A lone tryptophan, set in a helix among acidic residues and near tyrosine-rich loops, distinguished the site examined on a C-type lectin domain-containing protein from Cyprinodontoidei. Nothing was measured in the laboratory: all structures and binding effects were computed.

The target sequence, possibly one domain of the protein, was: MTAEAVPVPDFNNSADAPACPSGWTRFGSRCFIFYYDHKSWSDAEDFCISVGGNLASIHSYEENSFLSDMVKRATGLHQVTWAGGYDGITHNRWRWSDGSAFKYSHFAPRKPDNYGNAEDCLEINYQGKVNQWNDYYCYYRRPFICAKNL

The starting design, a 64-residue minibinder, was: DMANEPLNPEEEAEIYRLAPRVRARVNEALDEAGLGLSDHERIRILQEAEAELHEAIVAKRKAQ

The predicted pose of the binder on its target:
């Protein structure tokens, strides 16, 4: 349809896969953005929601590597960074805040810890290491990554 | 912000001991209230309670 009532080709132009919004970076079918602002896990999740996303879920080693590299490009190092994982209600029942299935994991050796529920939010780049996850106190303020679908 | 202030090892041990107790008390109260909270809303409440505990521990150190 053309102009308002007539042309059809605009469907084909809008099918040029929507680009990620300005400032967001594409990986696969999703868009990601790193925020250096330090926020608690819940404040970071609320912020990501306010910009149309969630704290980032992570579903493969390659996606994890992409996110670790994004943080290094932004900060100069593999800084610990909030992602969307949490375990706030039942021990060792991790969930993603975006509701996606929690199937992939890459916790550092002996993580998450066996000593109860005081550390229930997921950070990446634990100990400065690429693709290493840790559970940590959700009230600590960290930089964070938001994600949303294309 | 005092919630970002690092804890020394003794204070970290104290948080490790106390935070599960605070979490249990808050969860019990929320369960009794029956507010229909989402997981994220519950985590926010728990997180705020634990942050207050952290701040109290730091404030105790600074008062000495």

Each step applied script-chosen edits to the best design so far, called the reference. Edits were carried forward only when they improved on it.

Step 1 made R44->Y and A51->D in the binder's second helix. The starting design had no reliable placement on the target, so neither old residue had assignable contacts. Our calculations indicated that the pair disfavored complex formation. The variant could not be placed either, leaving the loss unexplained.

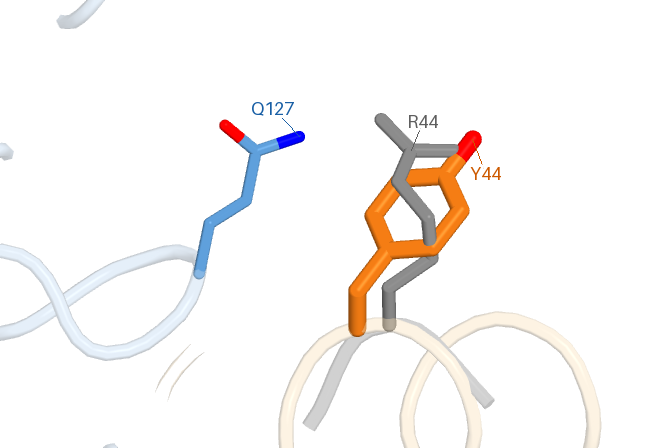
R44->Y near target Q127, with the old binder overlaid on the new pose, the old side chain gray, the new one orange and target residues blue. Throughout, dashed lines are the polar contacts of just the one model drawn; only those that persist from model to model count as bonds in the text.

Step 2 paired R44->Y with Q47->M, one turn along the same helix, again without known contacts. The variant was predicted to leave the binder about as able to bind as before. Its placement remained uncertain.

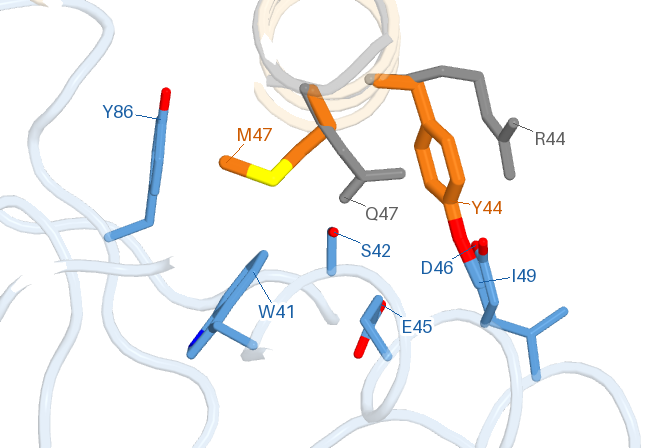
Q47->M and R44->Y in an overlay with target W41, S42, E45 and D46.

Step 3 concerned E50, another second-helix residue without assigned partners. The edit considered, E50->Y, tended to improve predicted binding and entered the reference. The binder now adopted a defined pose, with Y50 against target A118 and Y139. An aromatic ring probably suited this patch better than a carboxylate, especially with target D120 nearby.

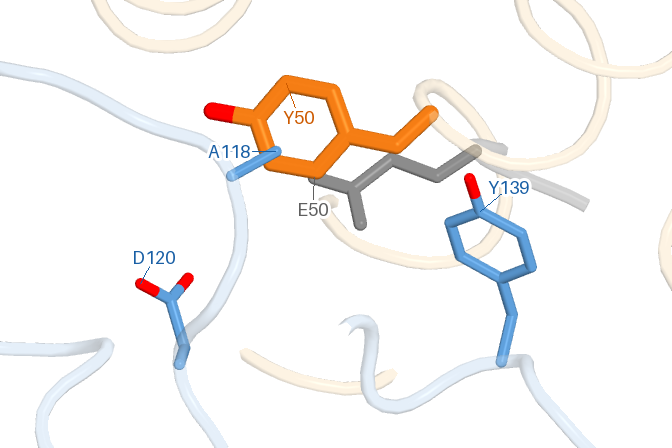
E50->Y with target A118, D120 and Y139.

Step 4 combined Y16->H in the first helix with D39->H and R44->I in the second. Y16 had hydrogen-bonded to target D113 and touched N117. D39 had met target I89 and formed a salt bridge with R95, while R44 had met target S42 and paired with D43 and D46. In the model, the variant looked like a worse binder than the reference. It had no dependable pose; lost charge pairing was a plausible cause, though no edit was isolated.

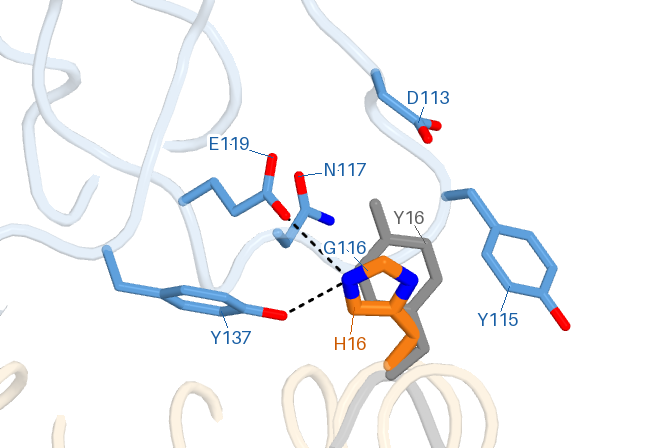
Y16->H with target D113, N117, E119 and Y137.

Step 5 made R23->L in the first helix, where arginine had formed a salt bridge with target D120 and a hydrogen bond to the N117 backbone. Following the edit, the modelled complex was far less stable. No clear pose survived, presumably because leucine could supply neither polar interaction.

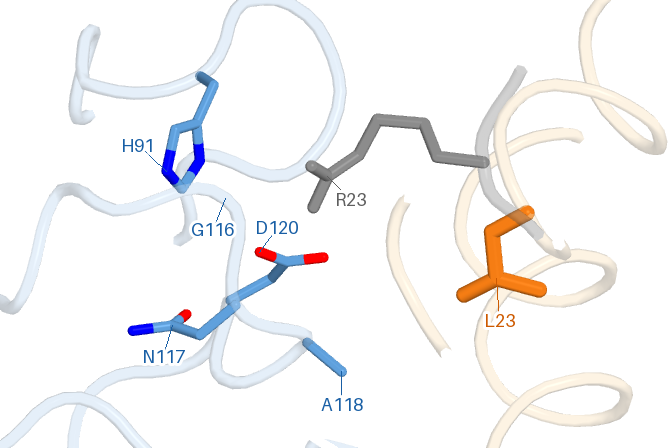
R23->L overlaid on the earlier pose, with target N117, A118 and D120.

Step 6 made Q47->L in the second helix. The glutamine had rested against target C138 and hydrogen-bonded to its backbone. Our calculations indicated that the edit strongly disfavored complex formation. Placement became uncertain, suggesting that the amide mattered in this pose. The neutral result with methionine in step 2 had come before there was a defined pose to lose.

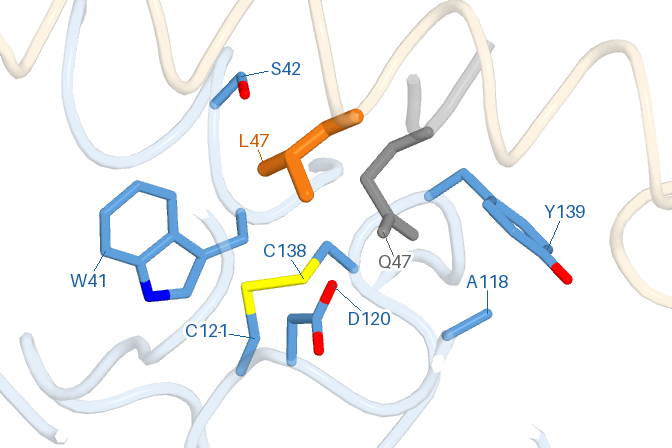
Q47->L with target W41, S42 and C138.

Step 7 combined E5->K, in the binder's opening loop, with R23->M and R44->S. E5 had only grazed target Y140, whereas R23 had paired with target D120, and R44 with target D43 and D46. The variant was expected to leave the binder much less able to bind. It could not be placed reliably, consistent with the loss of two arginines facing acidic residues, although individual effects were unresolved.

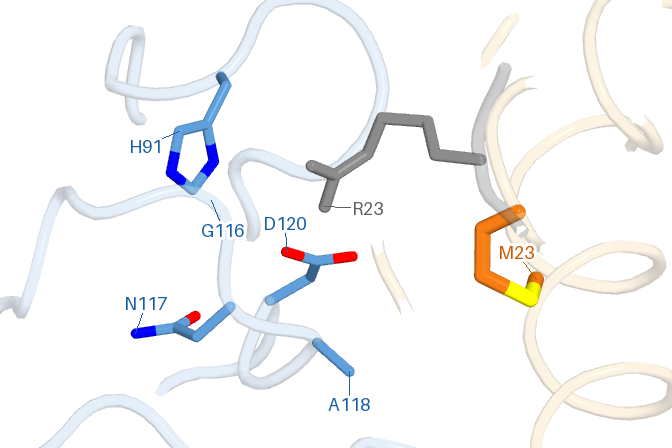
R23->M overlaid on the earlier pose, with target N117, A118 and D120.

Step 8 addressed H54 in the second helix, which had hydrogen-bonded to target Y139 and lain against Y139 and Y140. The edit, H54->I, tended to leave predicted binding alone and was not kept. Isoleucine contacted target Y137 and Y139, while binder Y50 lost its contact with Y139. New nonpolar packing may have offset the losses.

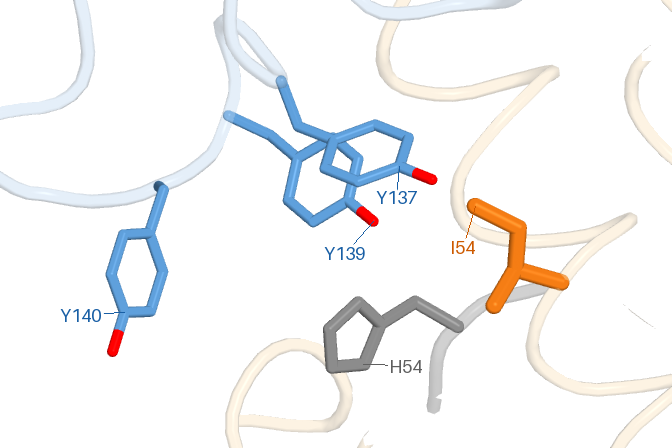
H54->I with target Y137, Y139 and Y140.

Step 9 made D39->V, replacing the aspartate that had touched target I89 and paired with R95. Computationally, the variant looked like a worse binder than the reference. Its pose was unresolved, probably because valine offered the target arginine no countercharge.

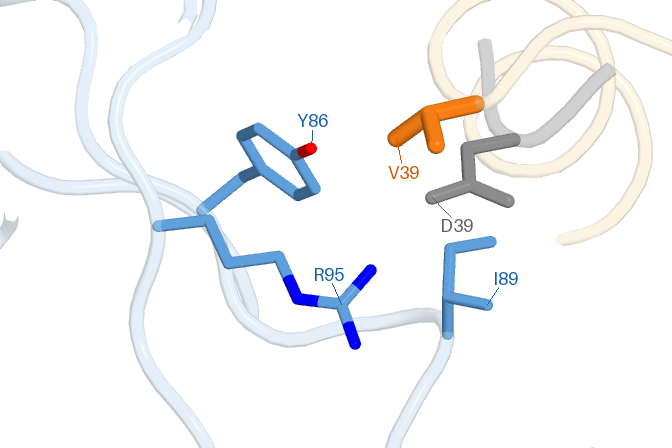
D39->V with target Y86, I89 and R95.

Step 10 combined N4->I, Y16->F and H54->F. N4, in the opening loop, had brushed target Y140 and R141; Y16 and H54 had hydrogen-bonded to target D113 and Y139, respectively. Following these edits, the complex was predicted to be less stable. No trustworthy placement emerged. Removing polar groups may have contributed, although the H54 bond had been dispensable in step 8.

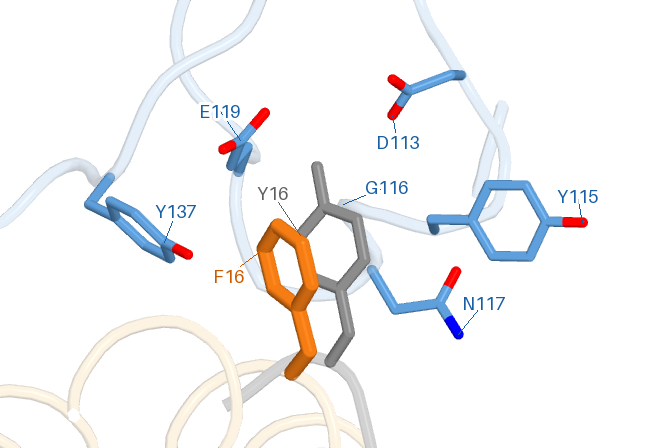
Y16->F with target D113, Y115, N117 and Y137.

Step 11 paired Y16->H with I43->M. Y16 had engaged target D113 and N117, and I43, in the second helix, had lain against target Y86 and I89. Our calculations indicated that the pair strongly favored complex formation, and both edits joined the reference. M43 kept the old partners and also reached target W41 and G88, while H16 touched target N117 and hydrogen-bonded to E119 and Y137. Binder N4 gained a bond to the backbone of target R141, and binder R23 lost its bond to that of N117. The longer, flexible methionine plausibly fitted the aromatic patch better, but neither edit could be credited alone. Histidine's presence here suggested that the other edits had driven the loss in step 4.

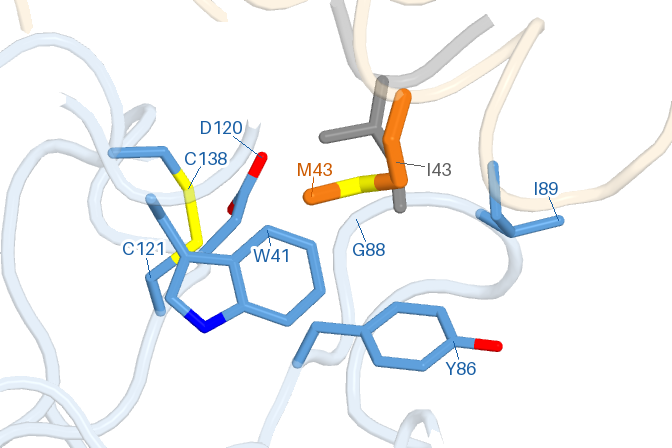
I43->M with target W41, Y86, G88 and I89.

Step 12 made H40->R, M43->K and Y50->D along the second helix. H40 had contacted target S42, E45 and D46, hydrogen-bonding to the last. M43 had occupied the patch around target W41, and Y50 had met target A118 and Y139. The variant was predicted to leave the binder far less able to bind. It lacked a settled pose, perhaps because lysine brought charge to a largely nonpolar patch and aspartate approached target D120.

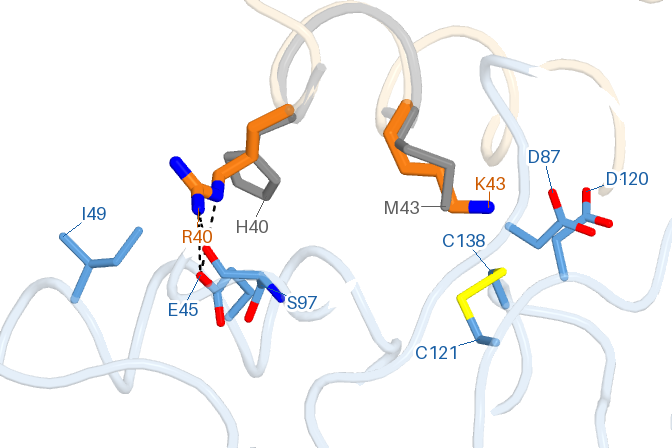
M43->K and H40->R with target E45, I49, D87 and D120.

Step 13 involved I15->Y and A19->L in the first helix and E41->D in the second. I15 had skimmed target A118, Y137 and Y139, A19 had touched target N117 and A118, and E41 had no consistent partner. Considered together, the edits tended to improve predicted binding and were carried forward. The pose shifted, setting Y15 against target Y137 and Y139, and L19 against A118; D41 remained uninvolved. Binder L7 reached target Y139, while binder E12 left the like-charged target E119 and engaged Y137 and Y140. Binder D1 and N4 lost their links to target R141. Fuller coverage of the tyrosines probably outweighed that cost.

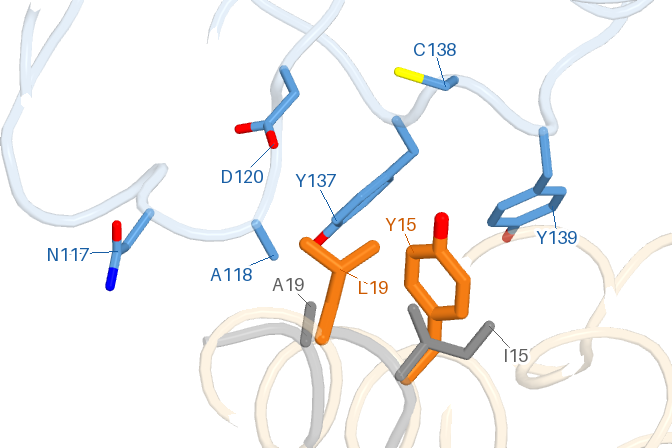
I15->Y and A19->L in an overlay with target N117, A118, Y137 and Y139.

Step 14 paired L19->V with H40->S. L19 had rested on target A118, while H40 had by now hydrogen-bonded to target E45 and touched S97. The modelled variant looked like a much worse binder than the reference. Valine still met A118, but serine only grazed target Y86. The lost histidine contacts seemed the likelier cause, though the edits were not separated.

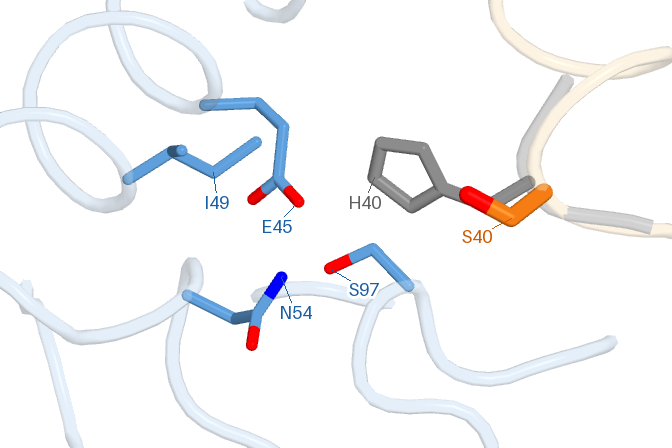
H40->S with target E45, I49, N54 and S97.

Step 15 made P20->A in the first helix, where proline had lain against target N117. Following the edit, the computed complex was far less stable. Alanine had no lasting contact, and the pose shifted. Binder D1 and N4 regained target R141 and binder Y15 hydrogen-bonded to Y139, but binder L7 and E12 left the target tyrosines. Proline may have shaped the helix to hold those residues in place.

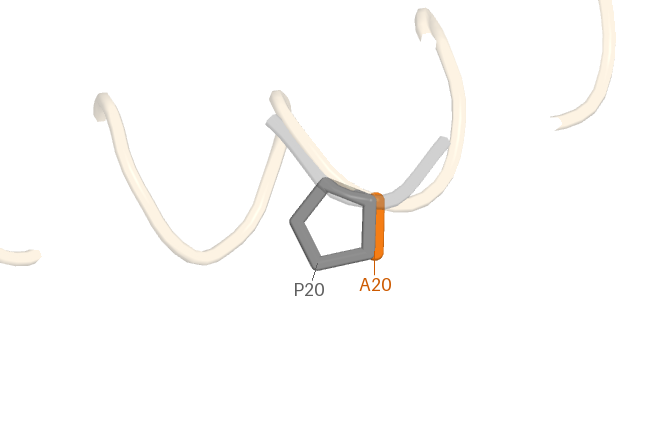
P20->A, with the old binder overlaid on the new pose and no target residue near enough to draw.

Step 16 made E12->L in the first helix. The glutamate had touched target Y137 and hydrogen-bonded to Y140. Our calculations indicated that the edit was roughly neutral toward complex formation, and it was not retained. Leucine kept the Y137 contact and binder P6 settled against Y140, possibly compensating for the missing bond.

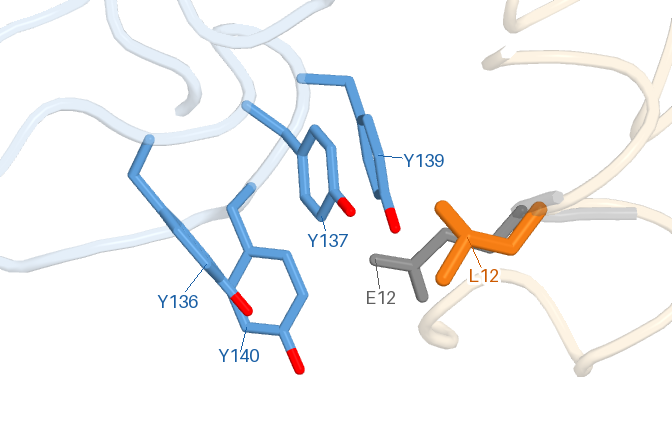
E12->L with target Y136, Y137, Y139 and Y140.

Step 17 combined Q47->V and Y50->R. In the reference, Q47 had contacted target W41, S42 and C138, and Y50 had touched and hydrogen-bonded to target D120. The variant was expected to leave the binder much less able to bind. No reliable pose remained. Valine was probably too short, and any attraction between arginine and D120 seemed insufficient, but either edit could have been responsible.

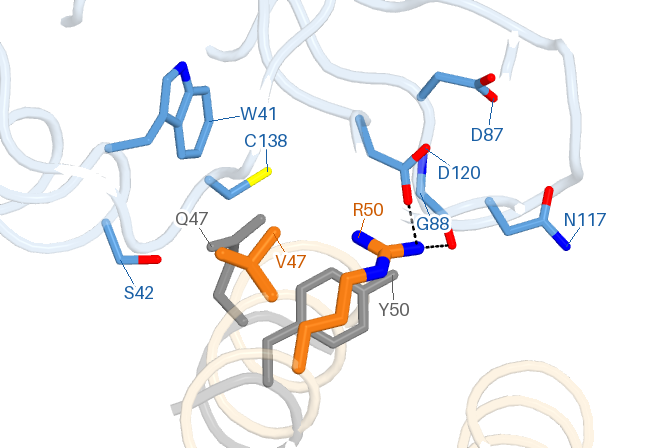
Y50->R and Q47->V with target W41, S42, D120 and C138.

Step 18 applied Y15->I and H16->Y, restoring two starting residues. Y15 had lain against target Y137 and Y139. H16 had contacted target Y115, A118 and Y137, hydrogen-bonding to Y137 and the Y115 backbone. This pair tended to worsen predicted binding greatly. In a shifted pose, I15 scarcely reached target Y139, Y16 met only Y115, and binder L7 and E12 lost their tyrosine contacts. Binder D1, L19 and R23 gained target R141, Y137 and E119, respectively, apparently without compensating. Tyrosine followed by histidine thus seemed the better fit for these loops.

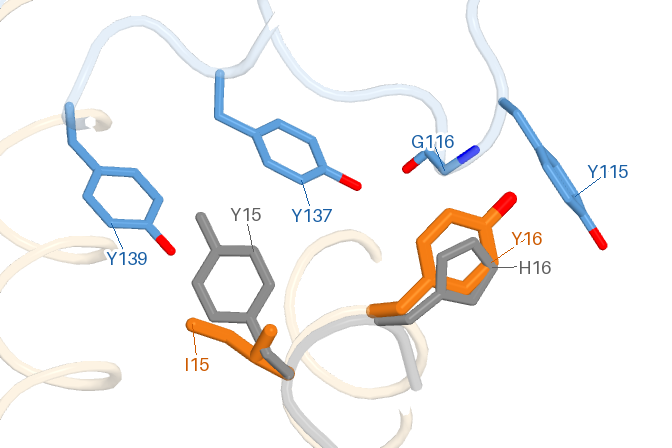
H16->Y and Y15->I in an overlay with target Y115, G116, Y137 and Y139.

The best design came from step 13 and carried I15->Y, Y16->H, A19->L, E41->D, I43->M and E50->Y. It had a confidently modelled interface and was predicted to bind far better than the start.

Its sequence was: DMANEPLNPEEEAEYHRLLPRVRARVNEALDEAGLGLSDHDRMRILQEAYAELHEAIVAKRKAQ

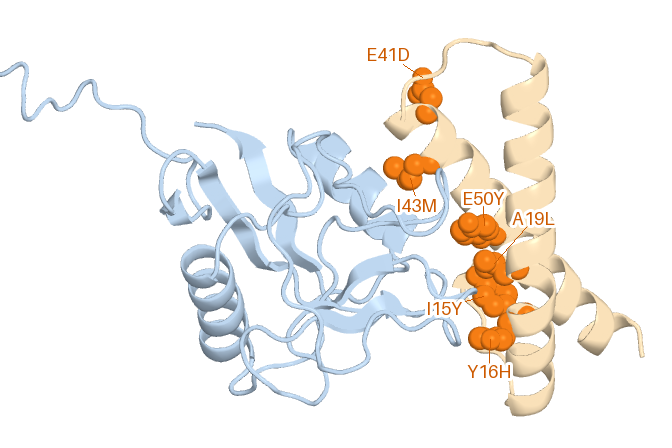
The final complex, with the target pale blue, the binder pale orange and side chains that differ from the start as orange spheres.

Overall, the predictions favored a binder that answered the target's charges while covering its aromatic residues. Binder R23 and R44 supplied positive charge for target D120 and D46, binder D39 supplied negative charge for target R95, and binder H40 offered a hydrogen bond to target E45. The second helix did best with a flexible nonpolar side chain at position 43 against target W41 and Y86, glutamine at 47 beside target C138, and tyrosine at 50 near target D120. In the first helix, the favored combination was Y15, H16, L19 and P20, facing the target loops around N117 and Y137.

Binder positions 12 and 54 accepted aliphatic replacements without predicted gain. The predictions argued against hydrophobic replacements for R23, D39 or Q47 and against alanine at position 20. On the weaker evidence of combined edits, they also disfavored charge at positions 43 and 50, removal of R44, and smaller side chains at 19 and 40.